Nanobody substitutions against a Bacillaceae DUF2325 domain-containing protein

The starting design was a 118-residue nanobody, modelled against a DUF2325 domain-containing protein from Bacillaceae. All structures and binding outcomes described here were computed, and none was measured.

Target sequence: MNNTKKTIAIIGGDNKRTIEKLAKREGVNVLHHDGHVKGGGNRTLYKKYVRKADVVIILQGACCHESMYAMKDLCNVYSKPIDYQEGRGITGAFSKAVTLLSA

Starting nanobody sequence: EVQLQASGGGLVQPGGSLRLSCAASGITISTYNMSWYRQAPGKQREVVATIQSSGSLYYQDSVEGRFTISRDMAKNTVYLQMNSLKPEDTAVYFCNALRQGKRVYNYWGQGTQVTVSS

Computed backbone of the complex, before any changes:
Amino acid sequence: MNNTKKTIAIIGGDNKRTIEKLAKREGVNVLHHDGHVKGGGNRTLYKKYVRKADVVIILQGACCHESMYAMKDLCNVYSKPIDYQEGRGITGAFSKAVTLLSA
Amino acid sequence: EVQLQASGGGLVQPGGSLRLSCAASGITISTYNMSWYRQAPGKQREVVATIQSSGSLYYQDSVEGRFTISRDMAKNTVYLQMNSLKPEDTAVYFCNALRQGKRVYNYWGQGTQVTVSS
Repeated sequence: MNNTKKTIAIIGGDNKRTIEKLAKREGVNVLHHDGHVKGGGNRTLYKKYVRKADVVIILQGACCHESMYAMKDLCNVYSKPIDYQEGRGITGAFSKAVTLLSA
Repeated sequence: EVQLQASGGGLVQPGGSLRLSCAASGITISTYNMSWYRQAPGKQREVVATIQSSGSLYYQDSVEGRFTISRDMAKNTVYLQMNSLKPEDTAVYFCNALRQGKRVYNYWGQGTQVTVSS
């Protein structure tokens, strides 16, 4: 944490270019997944993301309930801050992430 | 003011044991998820063990069976008993307290160095 960039995990949405552009602007790493479940779920990938992330943001308007509940559970297990952005707003998600990084 | 005071680190030989302590003030640990993290040089900080407010336990695969997290409510203190220590356990160990509700409370202690070397 001290000599490495902070890492934000964002679950939901399909605006990868916008997410990466904002991550570069804010000087953070981003791990992004669209939050849609294909049979069997994405829990292995989500576990990897949560372990690497400093904070997790869920885009509520763009993430299925199974993914949201999996991330909530994993963040509780790994003791990682998580917050929820209403709708699909990427700028709002980054604002929440910065707030959590400051907590 | 919230403080998490970590102590108990040191230098040990492989196969040795250490017990880390995290004394909390300004919060009551029973309402928090209490965790030990570690950070080796040049690596990202990783969670090692968590005791959730409910009492449920989590251990990273690499330490399960060797490390035990516990808490003493009367002393408001969290412990990490580390047995069968290996060189790859060498890191700075940090205590963390997290509670999420309407507001997020996320507190970090200062680290304590653990070095496992011949």

With residues numbered sequentially along each chain, the nanobody sat over target residues Asn76 to Ile82, where a helix ends and a loop leads into a strand. From CDR1, Asn33 hydrogen-bonded to the side chain and backbone of target Asn76, and Ser35 to target Ser79. From CDR2, Thr50 bonded to the backbone of target Val77 and Gln52 to Asn76, while Tyr58 rested against Val77 and Tyr78.

In CDR3, Asn96 bonded to target Ser79, Leu98 lay against Ser79 and Lys80, and Val104 met Leu100. Nanobody Gln100 touched target Pro81 and bonded to the backbones of Lys80 and Ile82. In the framework, Tyr37 bonded to the backbones of target Tyr78 and Ser79 and touched Lys80, Gln44 bonded to Thr7, and Val47 met Tyr78.

1. T50I, in CDR2, was predicted to be neutral. The threonine's hydrogen bond to the backbone of target Val77 gave way to isoleucine contacts with Tyr78 and Ser79. Nanobody Leu98 gained target Pro81, but Asn33 lost its backbone bond, Val47 left target Tyr78 and Tyr58 left Val77. Gains and losses may have cancelled, and the starting design was retained.

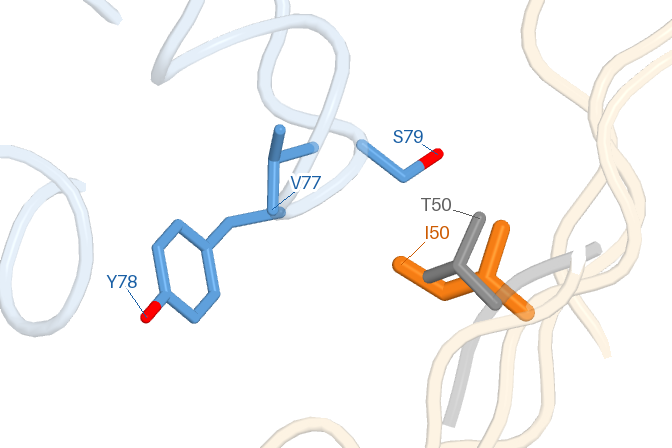
T50I is shown with target Val77, Tyr78 and Ser79, with the old side chain in gray, the new one in orange and target residues in blue. Here and below, any dashes link polar atoms that lie close in one sampled model; the text counts only contacts that most of the models share.

2. Y58K, also in CDR2, was predicted to weaken binding. Tyrosine had laid its ring against target Val77 and Tyr78, whereas the lysine variant could not be placed reliably. A flexible, charged chain was probably a poor replacement for that broad surface.

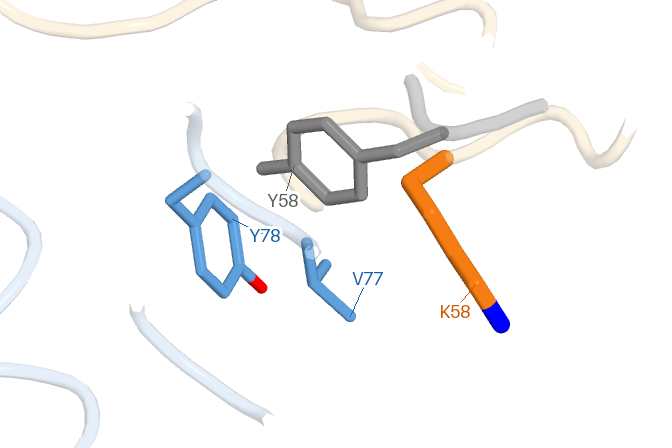
Y58K is shown beside target Val77 and Tyr78.

3. With V104L, in CDR3, predicted binding was weaker. Valine had touched target Leu100, and the variant's position on the target was uncertain. Leucine is also hydrophobic but is longer and branches farther from the backbone, so shape may have mattered here.

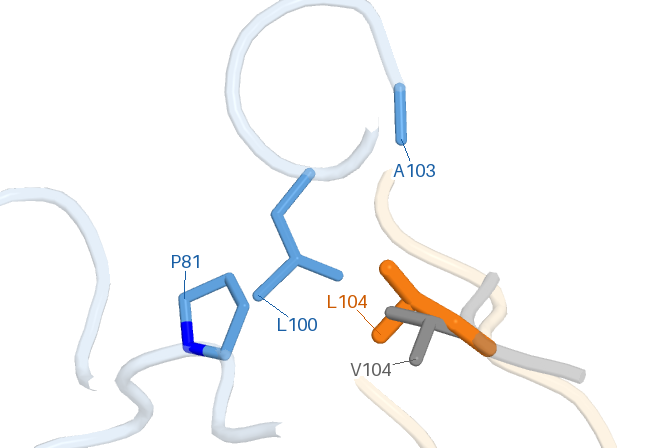
V104L is shown with target Pro81, Leu100 and Ala103.

4. N96G, at the start of CDR3, was computed to be unfavorable. Glycine removed the amide that had hydrogen-bonded to target Ser79, and no dependable binding arrangement emerged. Losing that bond, or giving the base of the loop more freedom, could account for the result.

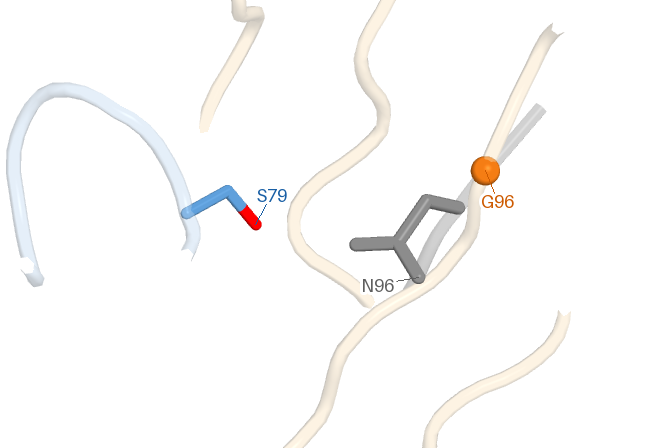
N96G is shown next to target Ser79.

5. N33I/S35Y/Y58L, spanning CDR1 and CDR2, was predicted to be strongly deleterious. It replaced small polar partners of target Asn76 and Ser79 with bulkier residues and took away the ring beside Val77 and Tyr78. The complex could not be modelled with confidence, and no single substitution could be blamed.

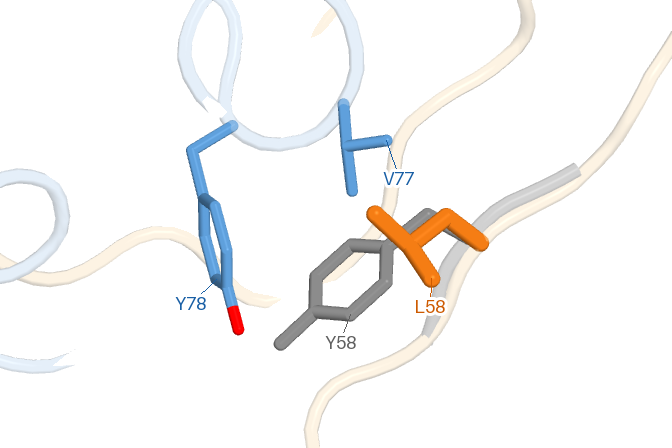
Y58L is shown with target Val77 and Tyr78, with the variant laid onto the earlier design's pose.

6. N33L/L98Y/V104Y was predicted to bind far more weakly. Leucine could not reproduce the side-chain hydrogen bonding of Asn33 to target Asn76, and large rings replaced the aliphatic CDR3 residues that had met Ser79, Lys80 and Leu100. Lost bonding and crowding were both plausible, but the placement was too uncertain to tell.

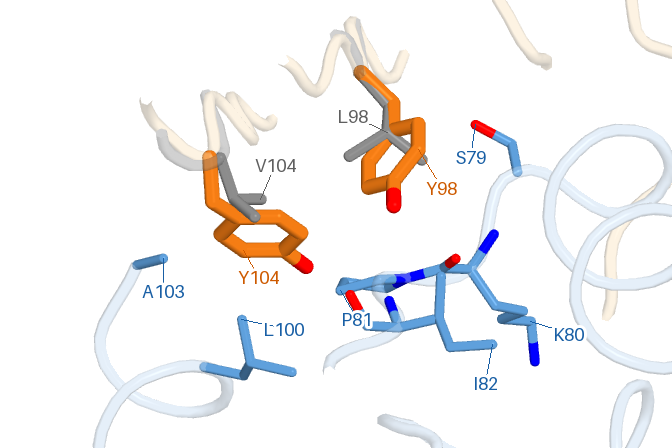
L98Y and V104Y, laid onto the earlier design's pose, are shown with target Ser79, Lys80, Pro81, Ile82, Leu100 and Ala103.

7. For Y58F, predicted binding was weaker. Phenylalanine kept the ring that had met target Val77 and Tyr78 and lacked only the hydroxyl, yet the variant had no well-defined placement. This suggested a role for the hydroxyl, although the starting contacts did not reveal one.

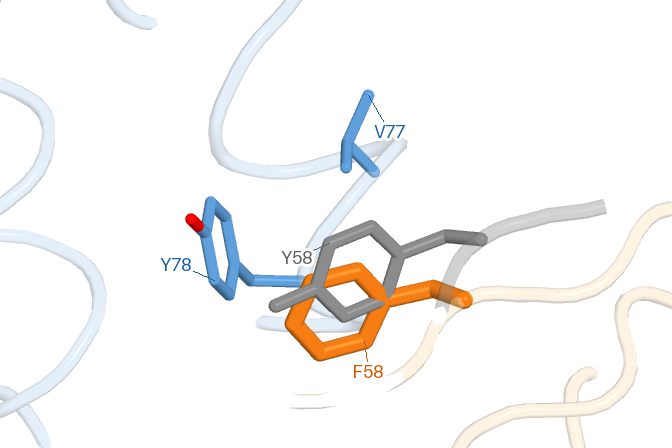
Y58F is shown alongside target Val77 and Tyr78.

8. N33Y was computed to be highly unfavorable. A compact amide bonded to target Asn76 became a large aromatic group, and the model no longer settled on a binding position. Tyrosine can form hydrogen bonds, but its hydroxyl probably lay too far out to take over from asparagine.

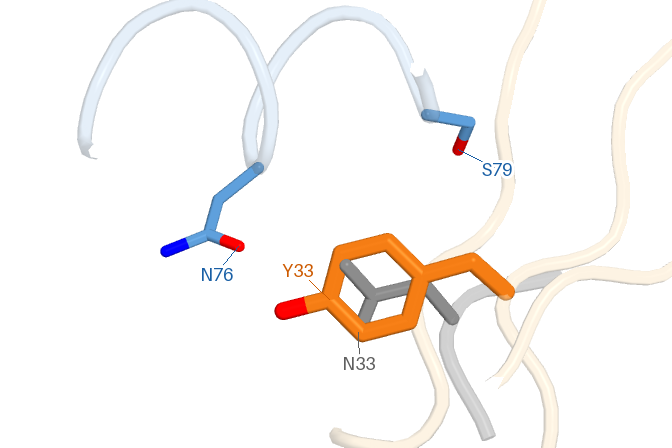
N33Y is shown with target Asn76 and Ser79.

9. N33S/Y58N/L98R was predicted to weaken binding greatly, and it yielded no trustworthy complex. Serine shortened the reach toward target Asn76, asparagine removed the ring beside Tyr78, and arginine put a positive charge where leucine had touched Lys80. Any of these could have contributed.

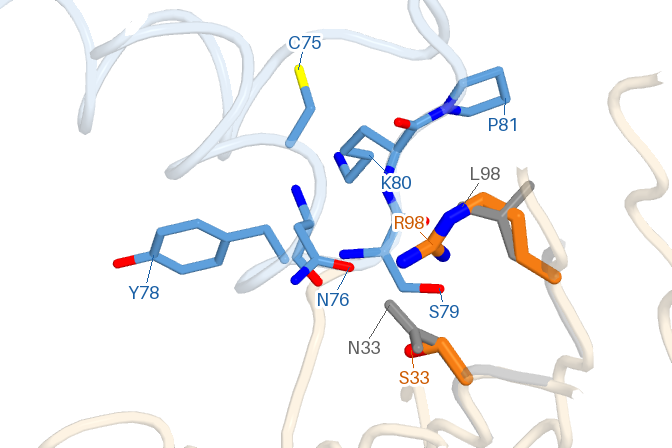
L98R and N33S, laid onto the earlier design's pose, are shown with target Cys75, Asn76, Tyr78, Ser79, Lys80 and Pro81.

10. N106Y, in CDR3, was computed to be neutral. Asparagine had only grazed target Pro81 and Ala103, whereas tyrosine settled against Pro81, a common pairing of rings. Nanobody Leu98 also gained Pro81, and framework Gln39 reached target Asn2. The extra contacts brought no clear advantage, so the starting design remained the best design so far.

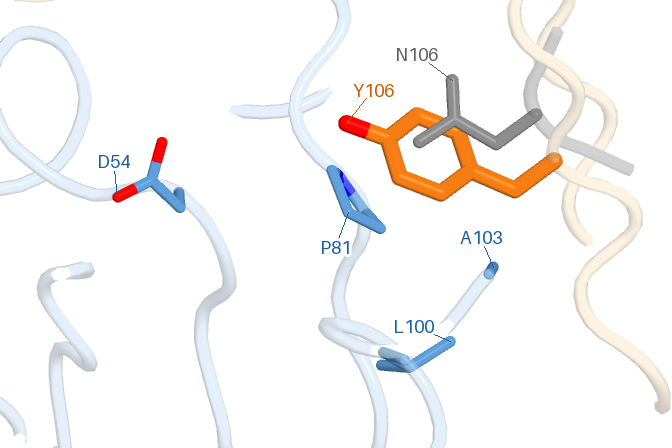
N106Y is shown with target Asp54, Pro81, Leu100 and Ala103.

11. With N33K, predicted binding was much weaker, and the variant's placement was unresolved. Asparagine had bonded to target Asn76 through a short group that both donates and accepts hydrogen bonds. Lysine is longer, charged and only a donor, so this result and N33Y together suggested a need for the amide's particular geometry.

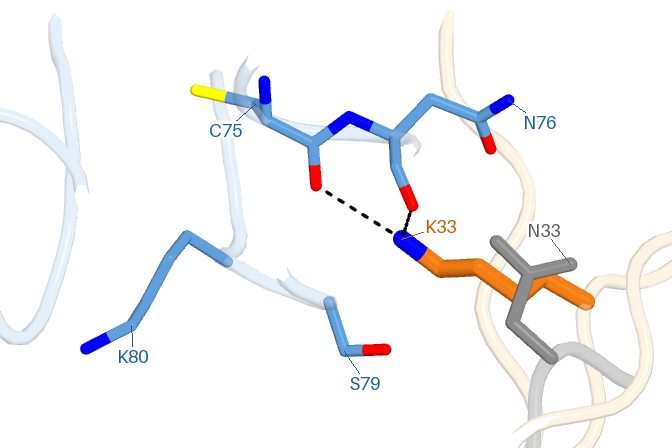
N33K is shown with target Cys75, Asn76, Ser79 and Lys80.

12. N33L/L98D/N106R was predicted to be severely deleterious. It removed the amide facing target Asn76, put an acid in place of the leucine against Ser79 and Lys80, and lengthened the side chain near Pro81. Aspartate might in principle pair with Lys80, but no reliable model emerged, and the individual effects could not be separated.

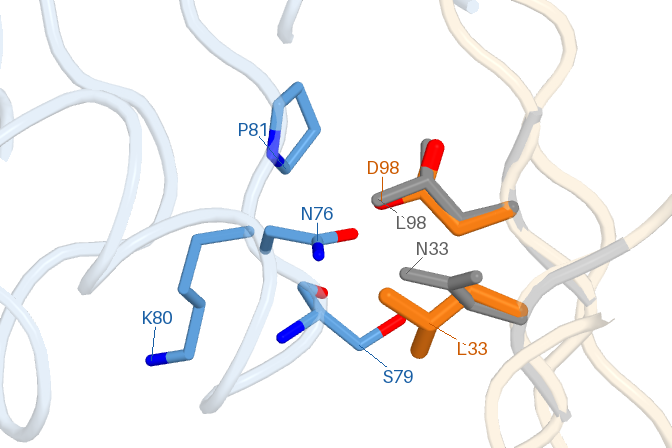
L98D and N33L, laid onto the earlier design's pose, are shown with target Asn76, Ser79, Lys80 and Pro81.

13. L98V was predicted to bind much more weakly. Leucine had covered target Ser79 and Lys80, and with valine the nanobody could not be positioned confidently. The shorter side chain may have failed to reach the target loop, which suggested that hydrophobicity alone was insufficient.

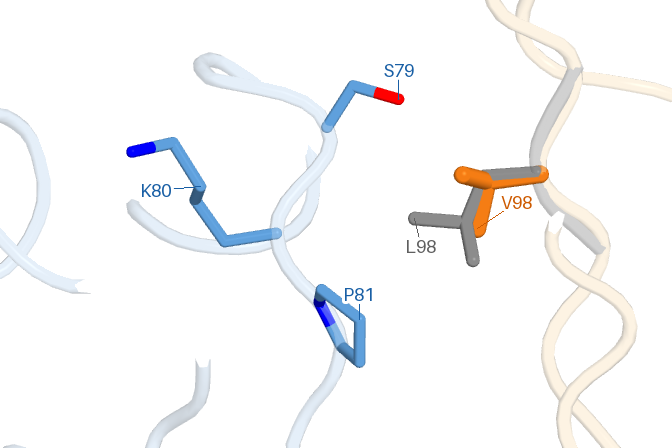
L98V is shown with target Ser79, Lys80 and Pro81, with the variant laid onto the earlier design's pose.

14. R103P, in CDR3, was predicted to be beneficial. Neither arginine nor proline made lasting contact with the target. Elsewhere, nanobody Leu98 gained target Pro81, Gln100 came to rest against Ile82, and Gln44 bonded to the backbone of Lys52. Proline restricts the backbone and may have held CDR3 in a suitable shape. This variant became the best design so far.

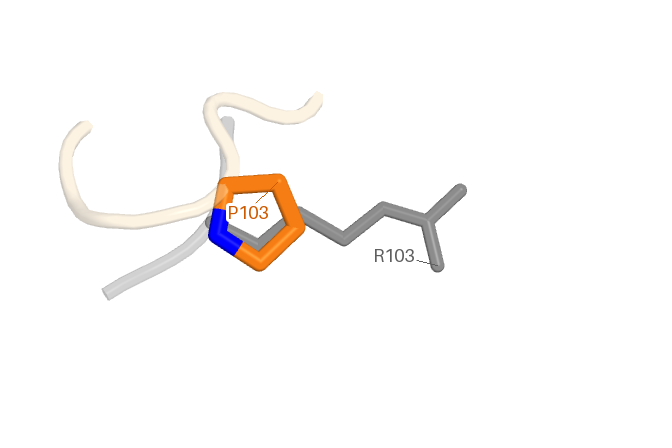
R103P is shown with no target residue close enough to be drawn.

15. Y58M, added to the R103P design, was computed to be very unfavorable. Methionine offered a flexible hydrophobic chain where tyrosine had met target Val77 and Tyr78, but the resulting complex was uncertain. Taken with the lysine and phenylalanine variants, this suggested that the ring and hydroxyl were wanted together.

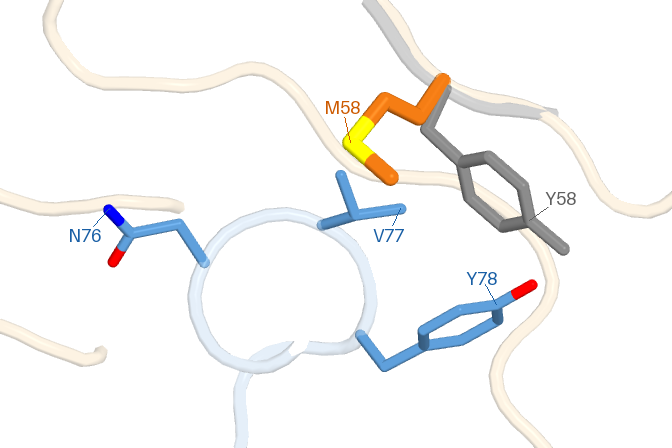
Y58M, laid onto the earlier design's pose, is shown with target Asn76, Val77 and Tyr78.

16. Q100N, in CDR3 of the R103P design, was predicted to strengthen binding. Asparagine kept glutamine's hydrogen bonds to the backbones of target Lys80 and Ile82 and its contacts with Pro81 and Ile82. Nanobody Gln44 lost its bond to target Lys52, and Val47 left Tyr78, so the contacts did not explain the gain. The shorter amide may have made the same bonds with less flexibility to give up. R103P/Q100N was carried forward.

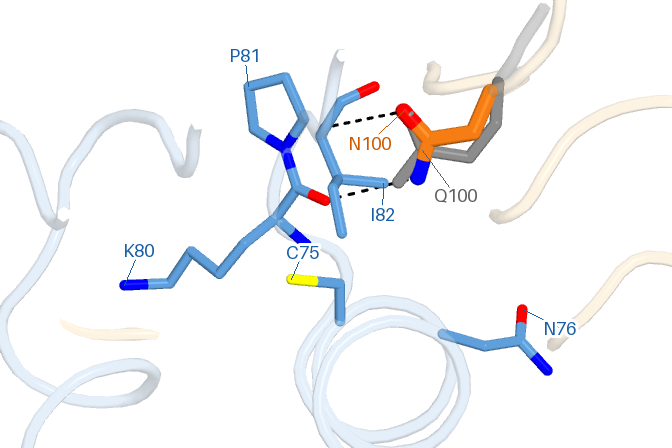
Q100N is shown with target Cys75, Asn76, Lys80, Pro81 and Ile82.

17. With T50I/K102R/N106Y added, the nanobody was predicted to bind more tightly. Thr50 had by then only brushed target Ser79, whereas isoleucine lay against Tyr78 and Ser79. In CDR3, Lys102 had had no consistent partner, but arginine bonded to target Gln60 and rested against Tyr84, as suits its flat guanidinium group. Tyr106 firmed up the faint contacts with target Pro81 and Ala103, and Val104 gained Asp83. T50I and N106Y had each been neutral in the starting design, but K102R was never tried alone, so the credit belonged to the combination. All three were kept.

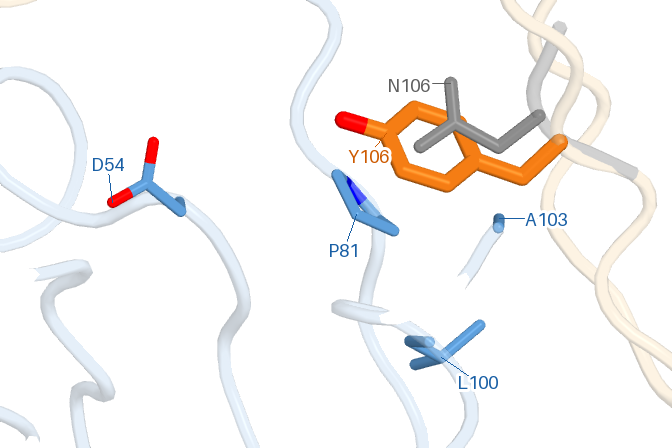
N106Y is shown with target Asp54, Pro81, Leu100 and Ala103.

The best design overall was T50I/Q100N/K102R/R103P/N106Y. It had a confidently modelled interface and was predicted to bind far more tightly than the starting design.

Final nanobody sequence: EVQLQASGGGLVQPGGSLRLSCAASGITISTYNMSWYRQAPGKQREVVAIIQSSGSLYYQDSVEGRFTISRDMAKNTVYLQMNSLKPEDTAVYFCNALRNGRPVYYYWGQGTQVTVSS

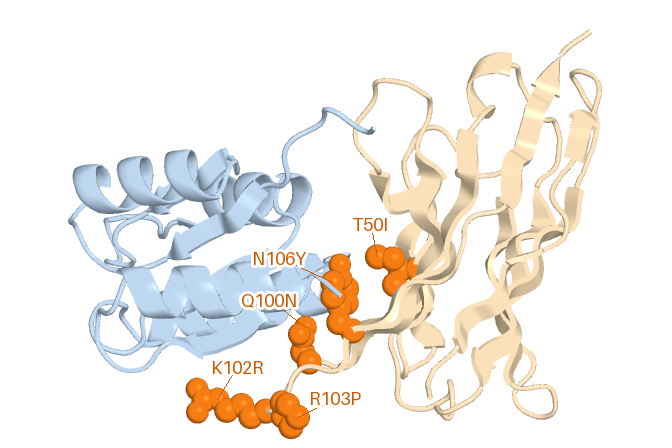
The whole final complex is shown with the target in pale blue, the nanobody in pale orange and the side chains that differ from the start as orange spheres.

Against this target, the predictions favored small polar groups along the helix end and loop. Nanobody Asn33 and Gln52 bonded to target Asn76, Ser35 to Ser79, and Asn100 to the backbones of Lys80 and Ile82. Fitted nonpolar surfaces accompanied them, with Leu98 across target Ser79 to Pro81 and Val104 against Asp83 and Leu100. Tyrosine was preferred at nanobody position 58, where in the final model it touched target Tyr78 and hydrogen-bonded to Arg51, a possible reason to keep its hydroxyl.

The predictions also favored proline at nanobody position 103, presumably for loop shape, and the combination of Ile50 against target Tyr78, Arg102 reaching Gln60 and Tyr84, and Tyr106 over Pro81 and Ala103. They disfavored large or charged replacements for nanobody Asn33, every tested replacement for Tyr58, and glycine at position 96. Even the conservative L98V and V104L were predicted to weaken binding, so the shape of a side chain appeared to matter as well as its chemical class.